# Reshaping a minibinder for an FkbM family methyltransferase

The target, an FkbM family methyltransferase from a Caulobacteraceae bacterium: MHLSEEKKNEVMKETMIPLEKRLTRLKQKNVEINSVLDIGAYHGDFVKLIKHIYPKVTSLMIECNEQKEERLKKVGDYKIALLGKQDDEIVDYYHCLEEFQTGNGIYKENSPFKFTVEKRKTITLNTLLGSDKGYDFIKMDVQGAELDIIKGGLPIIKNSKYLLLEMQLLMFNKGAPRIEEVISYLHSIGFKFIDIFDFIYEGSQDLIQIDGLFINGNIE

The starting minibinder, 91 residues long: SDEDDEEDEELMERLWEVAFEMGFHRVVIATMMIIRLYRPYKEKGTAGDKGNRDYLISVLKTFIANGLEESDDPEEFRKKAKEALEILRKL

Co-folded model of the target and the binder:
């Protein structure tokens, strides 16, 4: 690509679209969202936002960091759980030693920060919620564990309409699947990549992360 | 061949330029993503490579359709989208 840095920066400034605008567009197009599952909820900001746009939506937040529980209680229904591909699998859980702990997860973050390691047991989404569940809208932001969680909850995922996934173009987490693997796997189970809801740049030039919207092609 | 690789690179650069000229940021981002992802699919050289490429093209078409719906200048957008799709057919 031979566009100047100035031109690339100009395009990137113009392409910043707030997540709120994308969700509002869904409502303006009469998309019904009555149930939301927020996996990797952190402080619950996504549930706060989607309730603002869809005030009648029911929600469930899942977060593996128990230190977030007090904030989540103030937002809505929640569960503290470390989701994975299999029940009772013992995994290394990496605690980032920086103040906000945004790099915690089962895939080690590529960063200069120090980590401690804890052995934790996973639970599948199927076991936690029941395999007969389905949601109009599922959001995942779990630092590279997205496919693991999907595979542990395939019946629930296949019974759900929209999936909003964080996908990394740069490998922030060692061993996590590449964005092309995520897109290909979701296609193989009937989910079509239809929109980009958010994106993050490192500096002015490098697209490093996107939040991709997928729709279940097997549901009317 | 080396000549086919040079032609593909030129076509990808032109596709990027067309996406930028369309002025719709999600099409630009989707084009960047497809360019970054296309080479790994092509280089892995399996029986499914055509299917993966066709899917990535269908993703770009979806993003173009979204951009047309949101465009302030639909006629110019359609013109640029047609150019982008012609480039994709050559790849």
């Amino acid at each position: 690509m031979h566009l100047s840095e100035e031109k690339k920066n100009e395009v990137m400034k113009e392409t910043m679209i707030p997540l709120e605008k994308r969700l509002t567009r869904l409502k303006q197009k009469n998309v019904e969202i009555n149930s939301v599952l927020d996996i990797g909820a952190y402080h619950g900001d996504f549930v706060k936002l989607i309730k603002h746009i869809y005030p009648k939506v029911t929600s469930l937040m899942i977060e593996c960091n128990e230190q977030k529980e007090e904030r989540l209680k103030k937002v809505g229904d929640y569960k503290i759980a470390l989701l994975g591909k299999q029940d009772d699998e013992i995994v290394d859980y990496y605690h980032c030693l920086e103040e906000f702990q945004t790099g915690n997860g089962i895939y080690k973050e590529n960063s200069p920060f120090k980590f401690t390691v804890e052995k934790r047991k996973t639970i599948t989404l199927n076991t936690l919620l029941g395999s007969d569940k389905g949601y109009d809208f599922i959001k995942m932001d779990v630092q590279g564990a997205e496919l693991d969680i999907i595979k542990g909850g395939l019946p629930i995922i296949k019974n759900s309409k929209y999936l909003l996934l964080e996908m990394q173009l740069l490998m922030f987490n060692k061993g996590a699947p590449r964005i092309e693997e995520v897109i290909s796997y979701l296609h193989s189970i009937g989910f079509k990549f239809i929109d980009i809801f958010d994106f993050i740049y490192e500096g002015s030039q490098d697209l490093i992360q996107i939040d991709g919207l997928f729709i279940n092609g097997n549901i009317e | 061949s080396d000549e086919d690789d040079e032609e593909d690179e030129e076509l990808m650069e032109r596709l990027w330029e067309v996406a930028f000229e369309m002025g719709f940021h999600r099409v630009v981002i989707a084009t960047m993503m497809i360019i970054r992802l296309y080479r790994p699919y092509k280089e892995k050289g399996t029986a499914g490579d055509k299917g993966n490429r066709d899917y990535l093209i269908s993703v770009l078409k979806t993003f173009i359709a979204n951009g047309l719906e949101e465009s302030d200048d639909p006629e110019e957008f359609r013109k640029k989208a047609k150019e982008a799709l012609e480039i994709l057919r050559k790849l």

The site centers on a hydrophobic patch that includes target Phe193, Ile194, Ile196, Phe199 and Leu207, covered by binder helices 2 and 3. On one flank the target presents basic Arg22, Arg25 and Lys29, and on another a helix carrying Glu180, Ile183 and His187.

All structures and binding outcomes here are computed, not measured. Each step tests a variant against the incumbent, the best design so far.

## Step 1: M33I

Q: What does M33I do in binder helix 2?

A: Predicted affinity increases sharply, and the variant becomes the incumbent. Met33 touches target Phe193 and Ile210, while Ile33 meets Phe193 and Ile179. Nearby, binder Arg36 gains a salt bridge to target Glu180, and binder Leu37 reaches target Ile183. The compact, branched side chain may let the helix seat better.

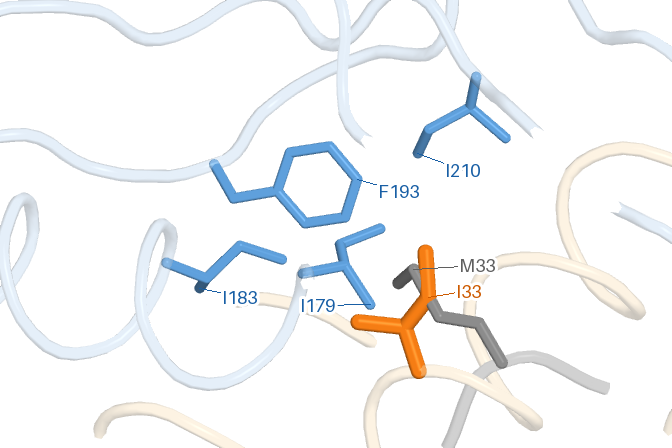
M33I, with the old side chain gray, the new one orange, and target Ile179, Ile183, Phe193 and Ile210 blue. Throughout, dashed lines are the polar contacts of just the one model drawn; the text follows the consensus of the predictions, so the two can differ.

## Step 2: G51E/V59I

Q: How does G51E/V59I fare in helix 3?

A: It brings a large increase in predicted affinity, and both replacements carry forward. Binder Glu51 rests against target His187, which glycine only grazes, and Ile59 keeps valine's contact with target Phe193. Both add bulk that may fill out the interface, but their contributions cannot be separated.

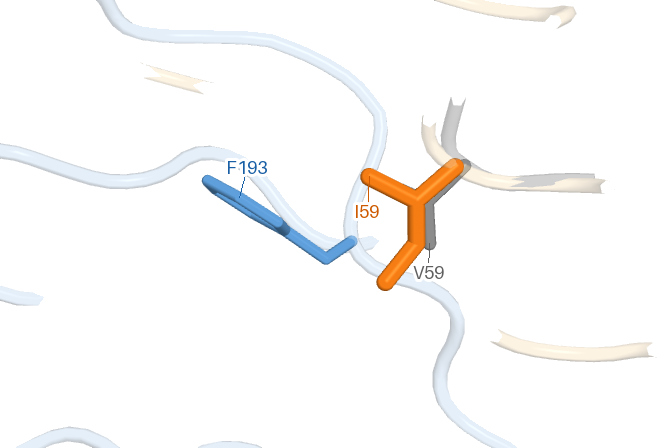
V59I beside target Phe193.

## Step 3: H25P

Q: What follows from H25P, at the start of helix 2?

A: Predicted affinity is about the same, so His25 stays. The histidine contacts target Phe199 and hydrogen-bonds to Tyr201, whereas proline touches Phe199 and Met12. New helix 1 contacts, including a salt bridge from binder Glu17 to target Lys8, may offset the lost bond.

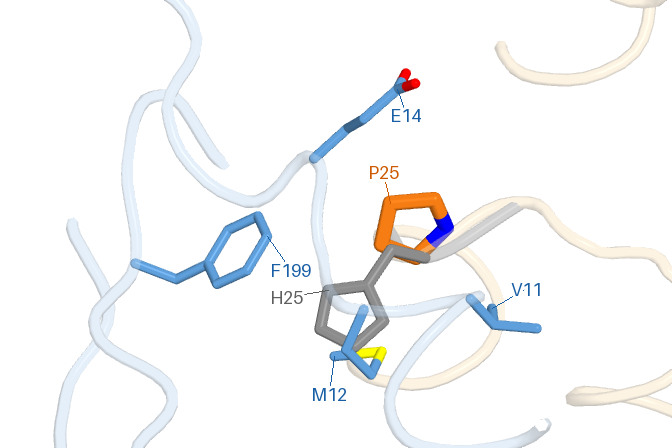
H25P near target Val11, Met12, Glu14 and Phe199, with the old binder overlaid on the new pose.

## Step 4: F63W

Q: What happens when F63W enlarges an aromatic side chain in helix 3?

A: Predicted affinity decreases steeply, and the incumbent stands. Phe63 lies along target residues Phe193 through Ile196. Tryptophan loses the contact with target Asp195, the binder shifts, and its His25 leaves target Phe199 and Tyr201. The larger ring probably cannot fit without moving its surroundings.

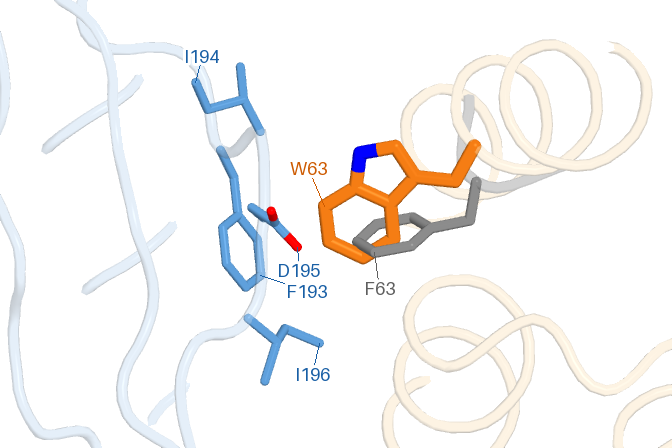
F63W along target Phe193 through Ile196, with the old binder overlaid on the new pose.

## Step 5: I33D

Q: How does helix 2 respond to I33D?

A: Predicted affinity decreases greatly, so Ile33 remains. Isoleucine sits against target Ile179 and Phe193, but the aspartate variant cannot be placed reliably. The likely cause is the cost of burying a negative charge among hydrophobic side chains.

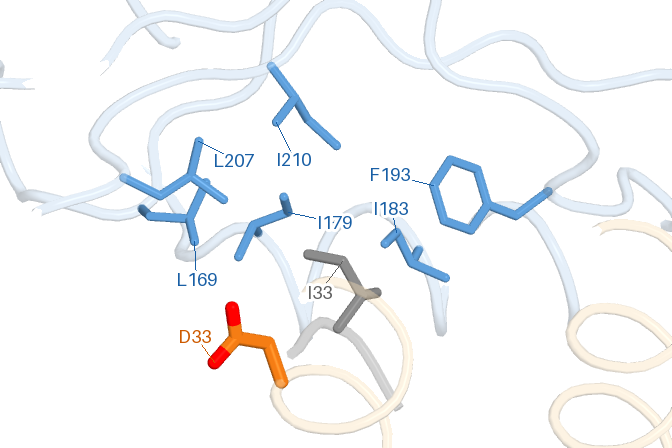
I33D overlaid on the earlier pose, among target residues including Ile179, Phe193 and Ile210.

## Step 6: L37M

Q: What about L37M, one turn along the same helix?

A: There is little change in predicted affinity, and Leu37 is retained. Both side chains touch target Glu180 and Ile183, suggesting that a flexible hydrophobic residue of similar size does the same job.

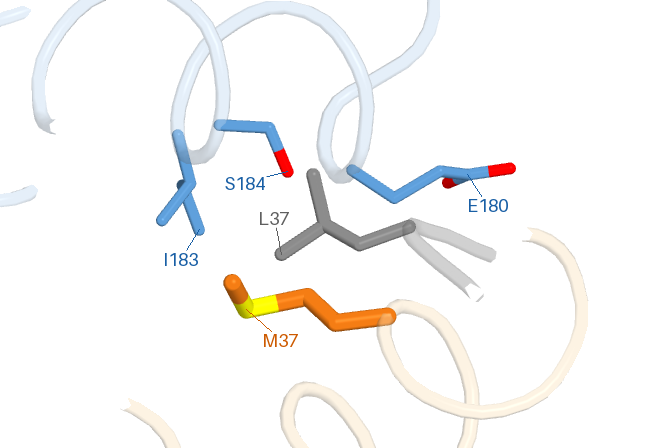
L37M beside target Glu180, Ile183 and Ser184.

## Step 7: R26Q/E83K

Q: What is the effect of R26Q/E83K, in helices 2 and 4?

A: Predicted affinity decreases, and neither replacement is kept. Despite lying near positively charged target Arg22, binder Arg26 hydrogen-bonds to the target backbone at Ile196 and Phe197. Glutamine bonds to target Asp195 instead. Binder position 83 has no stable target contact either way, so losing Arg26 is the likelier cause, though this pair does not isolate it.

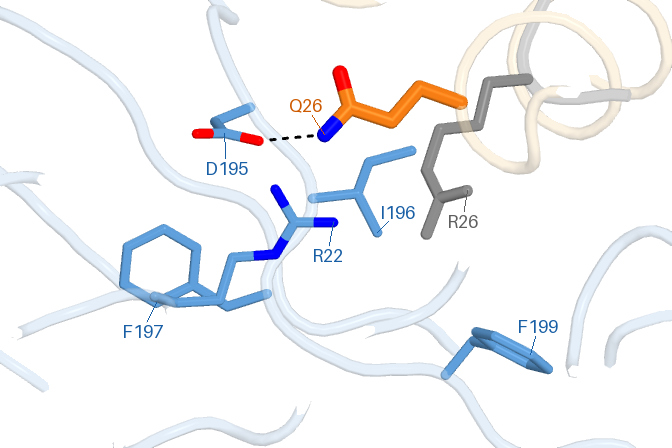
R26Q with target Arg22, Asp195, Ile196, Phe197 and Phe199.

## Step 8: I33V/I59A

Q: What comes of shortening side chains on helices 2 and 3 with I33V/I59A?

A: A large decrease in predicted affinity leaves the incumbent in place. Both isoleucines contact target Phe193, and the variant has no dependable bound arrangement. Trimming them together probably leaves that ring poorly covered, although either replacement could dominate.

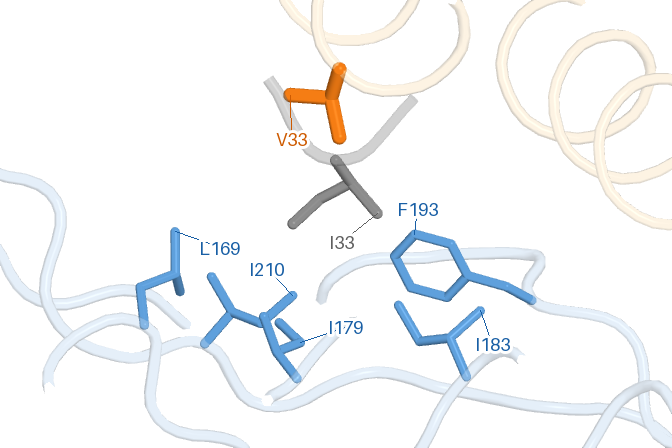
I33V overlaid on the earlier pose, near target residues including Ile179 and Phe193.

## Step 9: E70Q

Q: Where does E70Q, in helix 3, take the design?

A: Predicted affinity decreases sharply, so Glu70 stays. The glutamate forms salt bridges with target Arg22 and Arg25, while glutamine only brushes Arg25. Because the two side chains are nearly the same size, charge appears to be what matters.

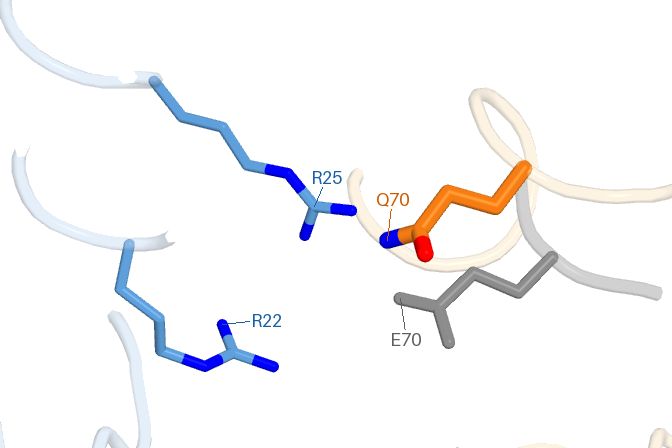
E70Q facing target Arg22 and Arg25.

## Step 10: E69W

Q: And E69W, at the neighboring position?

A: The result is a large decrease in predicted affinity, and the variant is dropped. Binder Glu69 pairs with target Arg25 and Lys29, but tryptophan finds no lasting partner. Aromatic bulk seems a poor substitute for an acid on this basic flank.

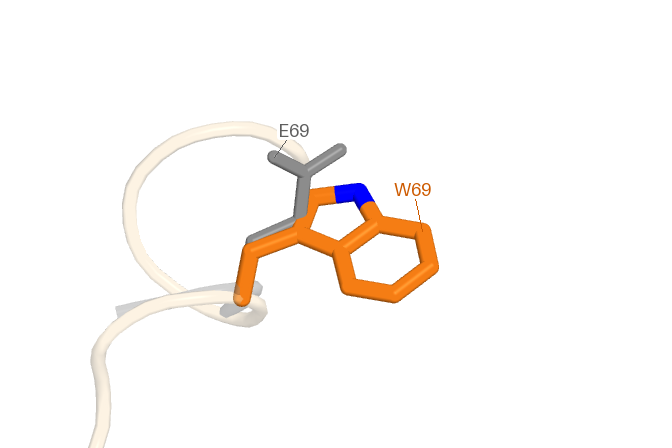
E69W with the old binder overlaid on the new pose and no target residue close enough to draw.

## Step 11: I33F

Q: How does I33F compare with the incumbent?

A: Predicted affinity decreases, and isoleucine keeps its place. Phenylalanine retains target Ile179 and Phe193 and adds Leu169, Ile183 and Ile210, while binder Arg36 stops leaning on target Leu169. Touching more residues need not mean fitting better: the ring may crowd a space suited to isoleucine.

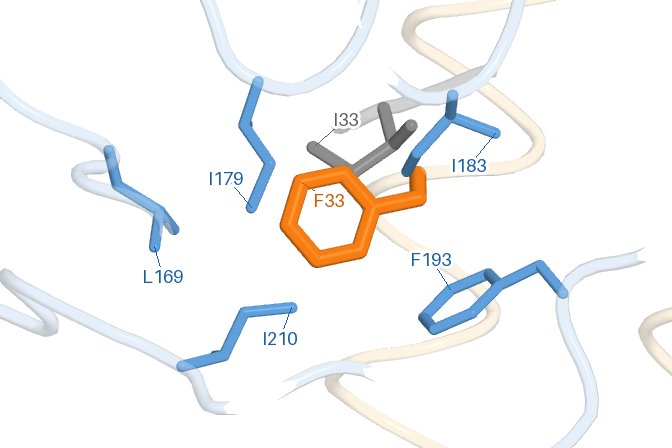
I33F among target Leu169, Ile179, Ile183, Phe193 and Ile210.

## Step 12: R36T/L37P

Q: What does R36T/L37P do within helix 2?

A: Predicted affinity decreases heavily, and both replacements are discarded. In the incumbent, Arg36 bonds to target Glu180 and the Leu169 backbone, while Leu37 touches target Glu180 and Ile183. The variant yields no trustworthy pose. Proline inside a helix may disrupt it, though threonine could also contribute.

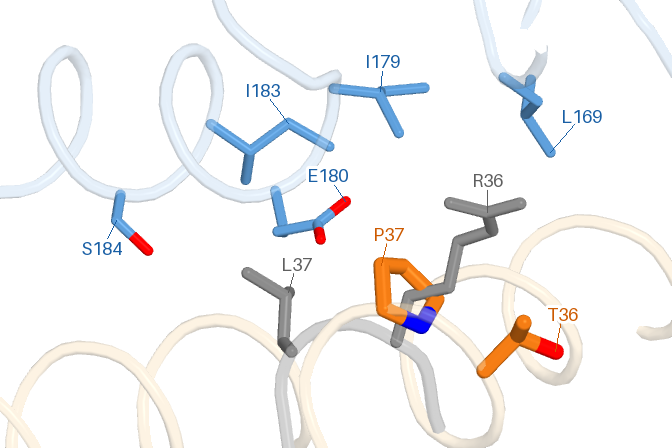
R36T/L37P overlaid on the earlier pose, near target residues including Leu169, Glu180 and Ile183.

## Step 13: L37Y

Q: What if L37Y puts a ring on helix 2?

A: Predicted affinity decreases strongly, so Leu37 remains. Tyrosine keeps leucine's contacts with target Glu180 and Ile183 and adds Ser184, while binder Glu51 loses target His187. These contacts do not fully explain the drop. Since methionine is tolerated, the rigid ring may be too bulky.

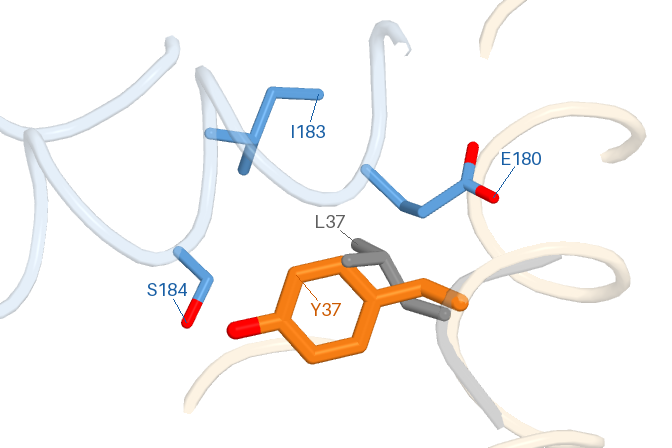
L37Y beside target Glu180, Ile183 and Ser184, with the old binder overlaid on the new pose.

## Step 14: R36K

Q: How does R36K, which keeps the positive charge, fare?

A: Predicted affinity holds roughly steady, and the incumbent keeps Arg36. Lysine still touches target Leu169, but lacks arginine's hydrogen bond to that residue's backbone and its salt bridge to target Glu180. Those polar links appear dispensable, at least with a long, basic side chain in place.

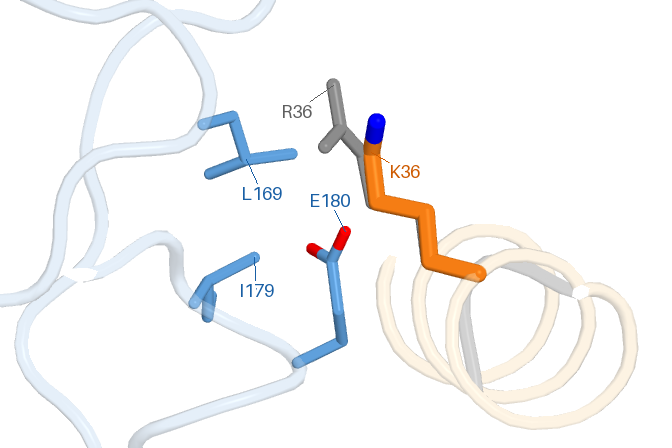
R36K near target Leu169, Ile179 and Glu180.

## Step 15: P40Y

Q: What happens with P40Y, farther along helix 2?

A: Predicted affinity increases, making this the new incumbent. Pro40 hardly reaches target Glu180, whereas tyrosine lies across Glu180, Glu181 and Ser184. Binder Glu43 also gains a salt bridge to target Arg178, though binder Ile33 loses target Ile179. The benefit may come from broader coverage, a more regular helix without proline, or both.

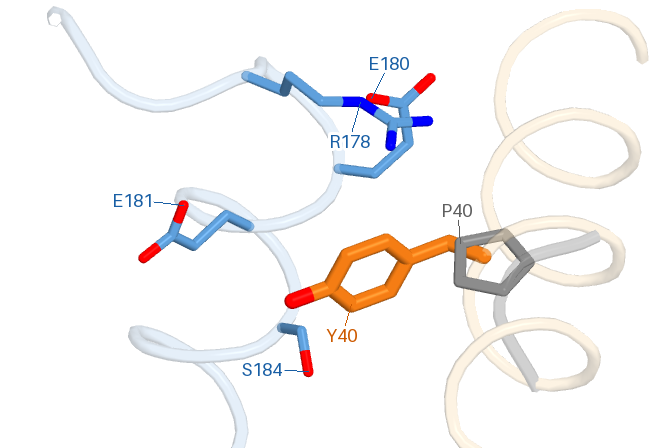
P40Y with target Arg178, Glu180, Glu181 and Ser184, the old binder overlaid on the new pose.

## Step 16: F24W

Q: What is the effect of F24W, in the loop before helix 2?

A: Predicted affinity barely moves, and Phe24 stays. Neither ring makes a persistent target contact, which probably explains the indifference.

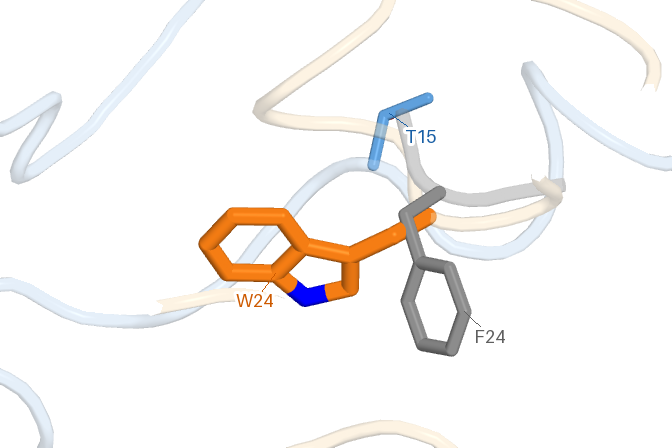
F24W near target Thr15.

## Step 17: E17I

Q: How does E17I play out in helix 1?

A: Predicted affinity is essentially unchanged, and the incumbent stands. Binder Glu17 touches target His2 in the starting design, but here neither glutamate nor isoleucine consistently engages the target.

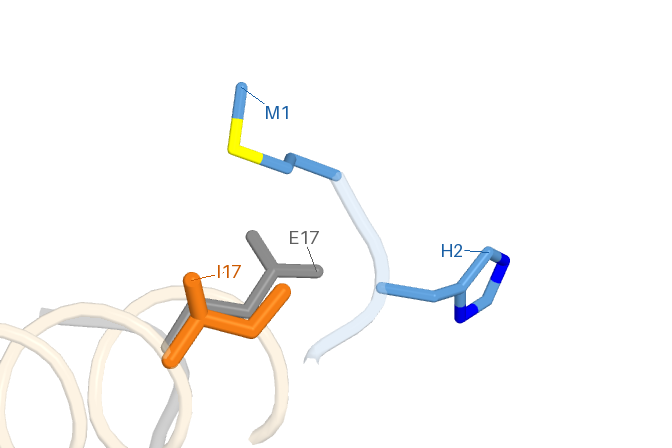
E17I near target Met1 and His2.

## What this target wants from a binder

The best design overall carries M33I/P40Y/G51E/V59I, with predicted affinity far above that of the start: SDEDDEEDEELMERLWEVAFEMGFHRVVIATMIIIRLYRYYKEKGTAGDKENRDYLISILKTFIANGLEESDDPEEFRKKAKEALEILRKL

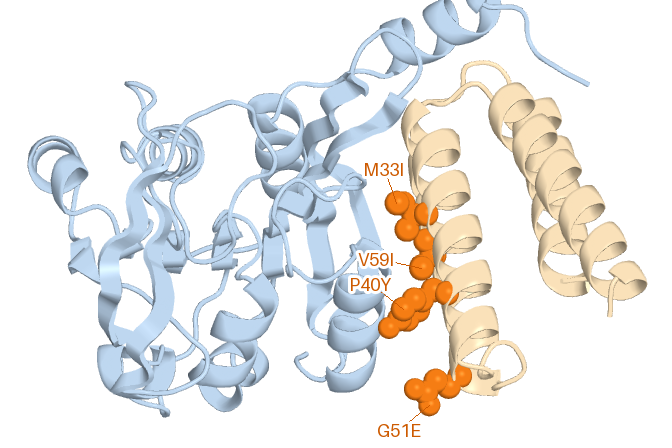
The final complex, with the target pale blue, the binder pale orange and side chains that differ from the start as orange spheres.

At the center, the predictions favor closely fitted hydrophobic side chains around target Phe193: binder Ile33, Ile59 and Phe63, although Ile59 is tested only in paired replacements. Binder Ile29, Met32 and Tyr55 extend that modelled surface but are never varied.

On the basic flank, the predictions favor glutamates at binder positions 69 and 70, facing target Arg22, Arg25 and Lys29, and probably binder Arg26 reaching the target backbone. Along the target's Glu180 helix, they favor leucine or methionine at binder position 37, tyrosine over proline at 40, and either arginine or lysine at 36. The replacements tried at binder positions 17, 24 and 25 make little difference.

The predictions argue against an acid at binder position 33, oversized rings at 33, 37 or 63, shrinking 33 and 59 together, removing the charge at 69 or 70, and probably proline in the middle of helix 2.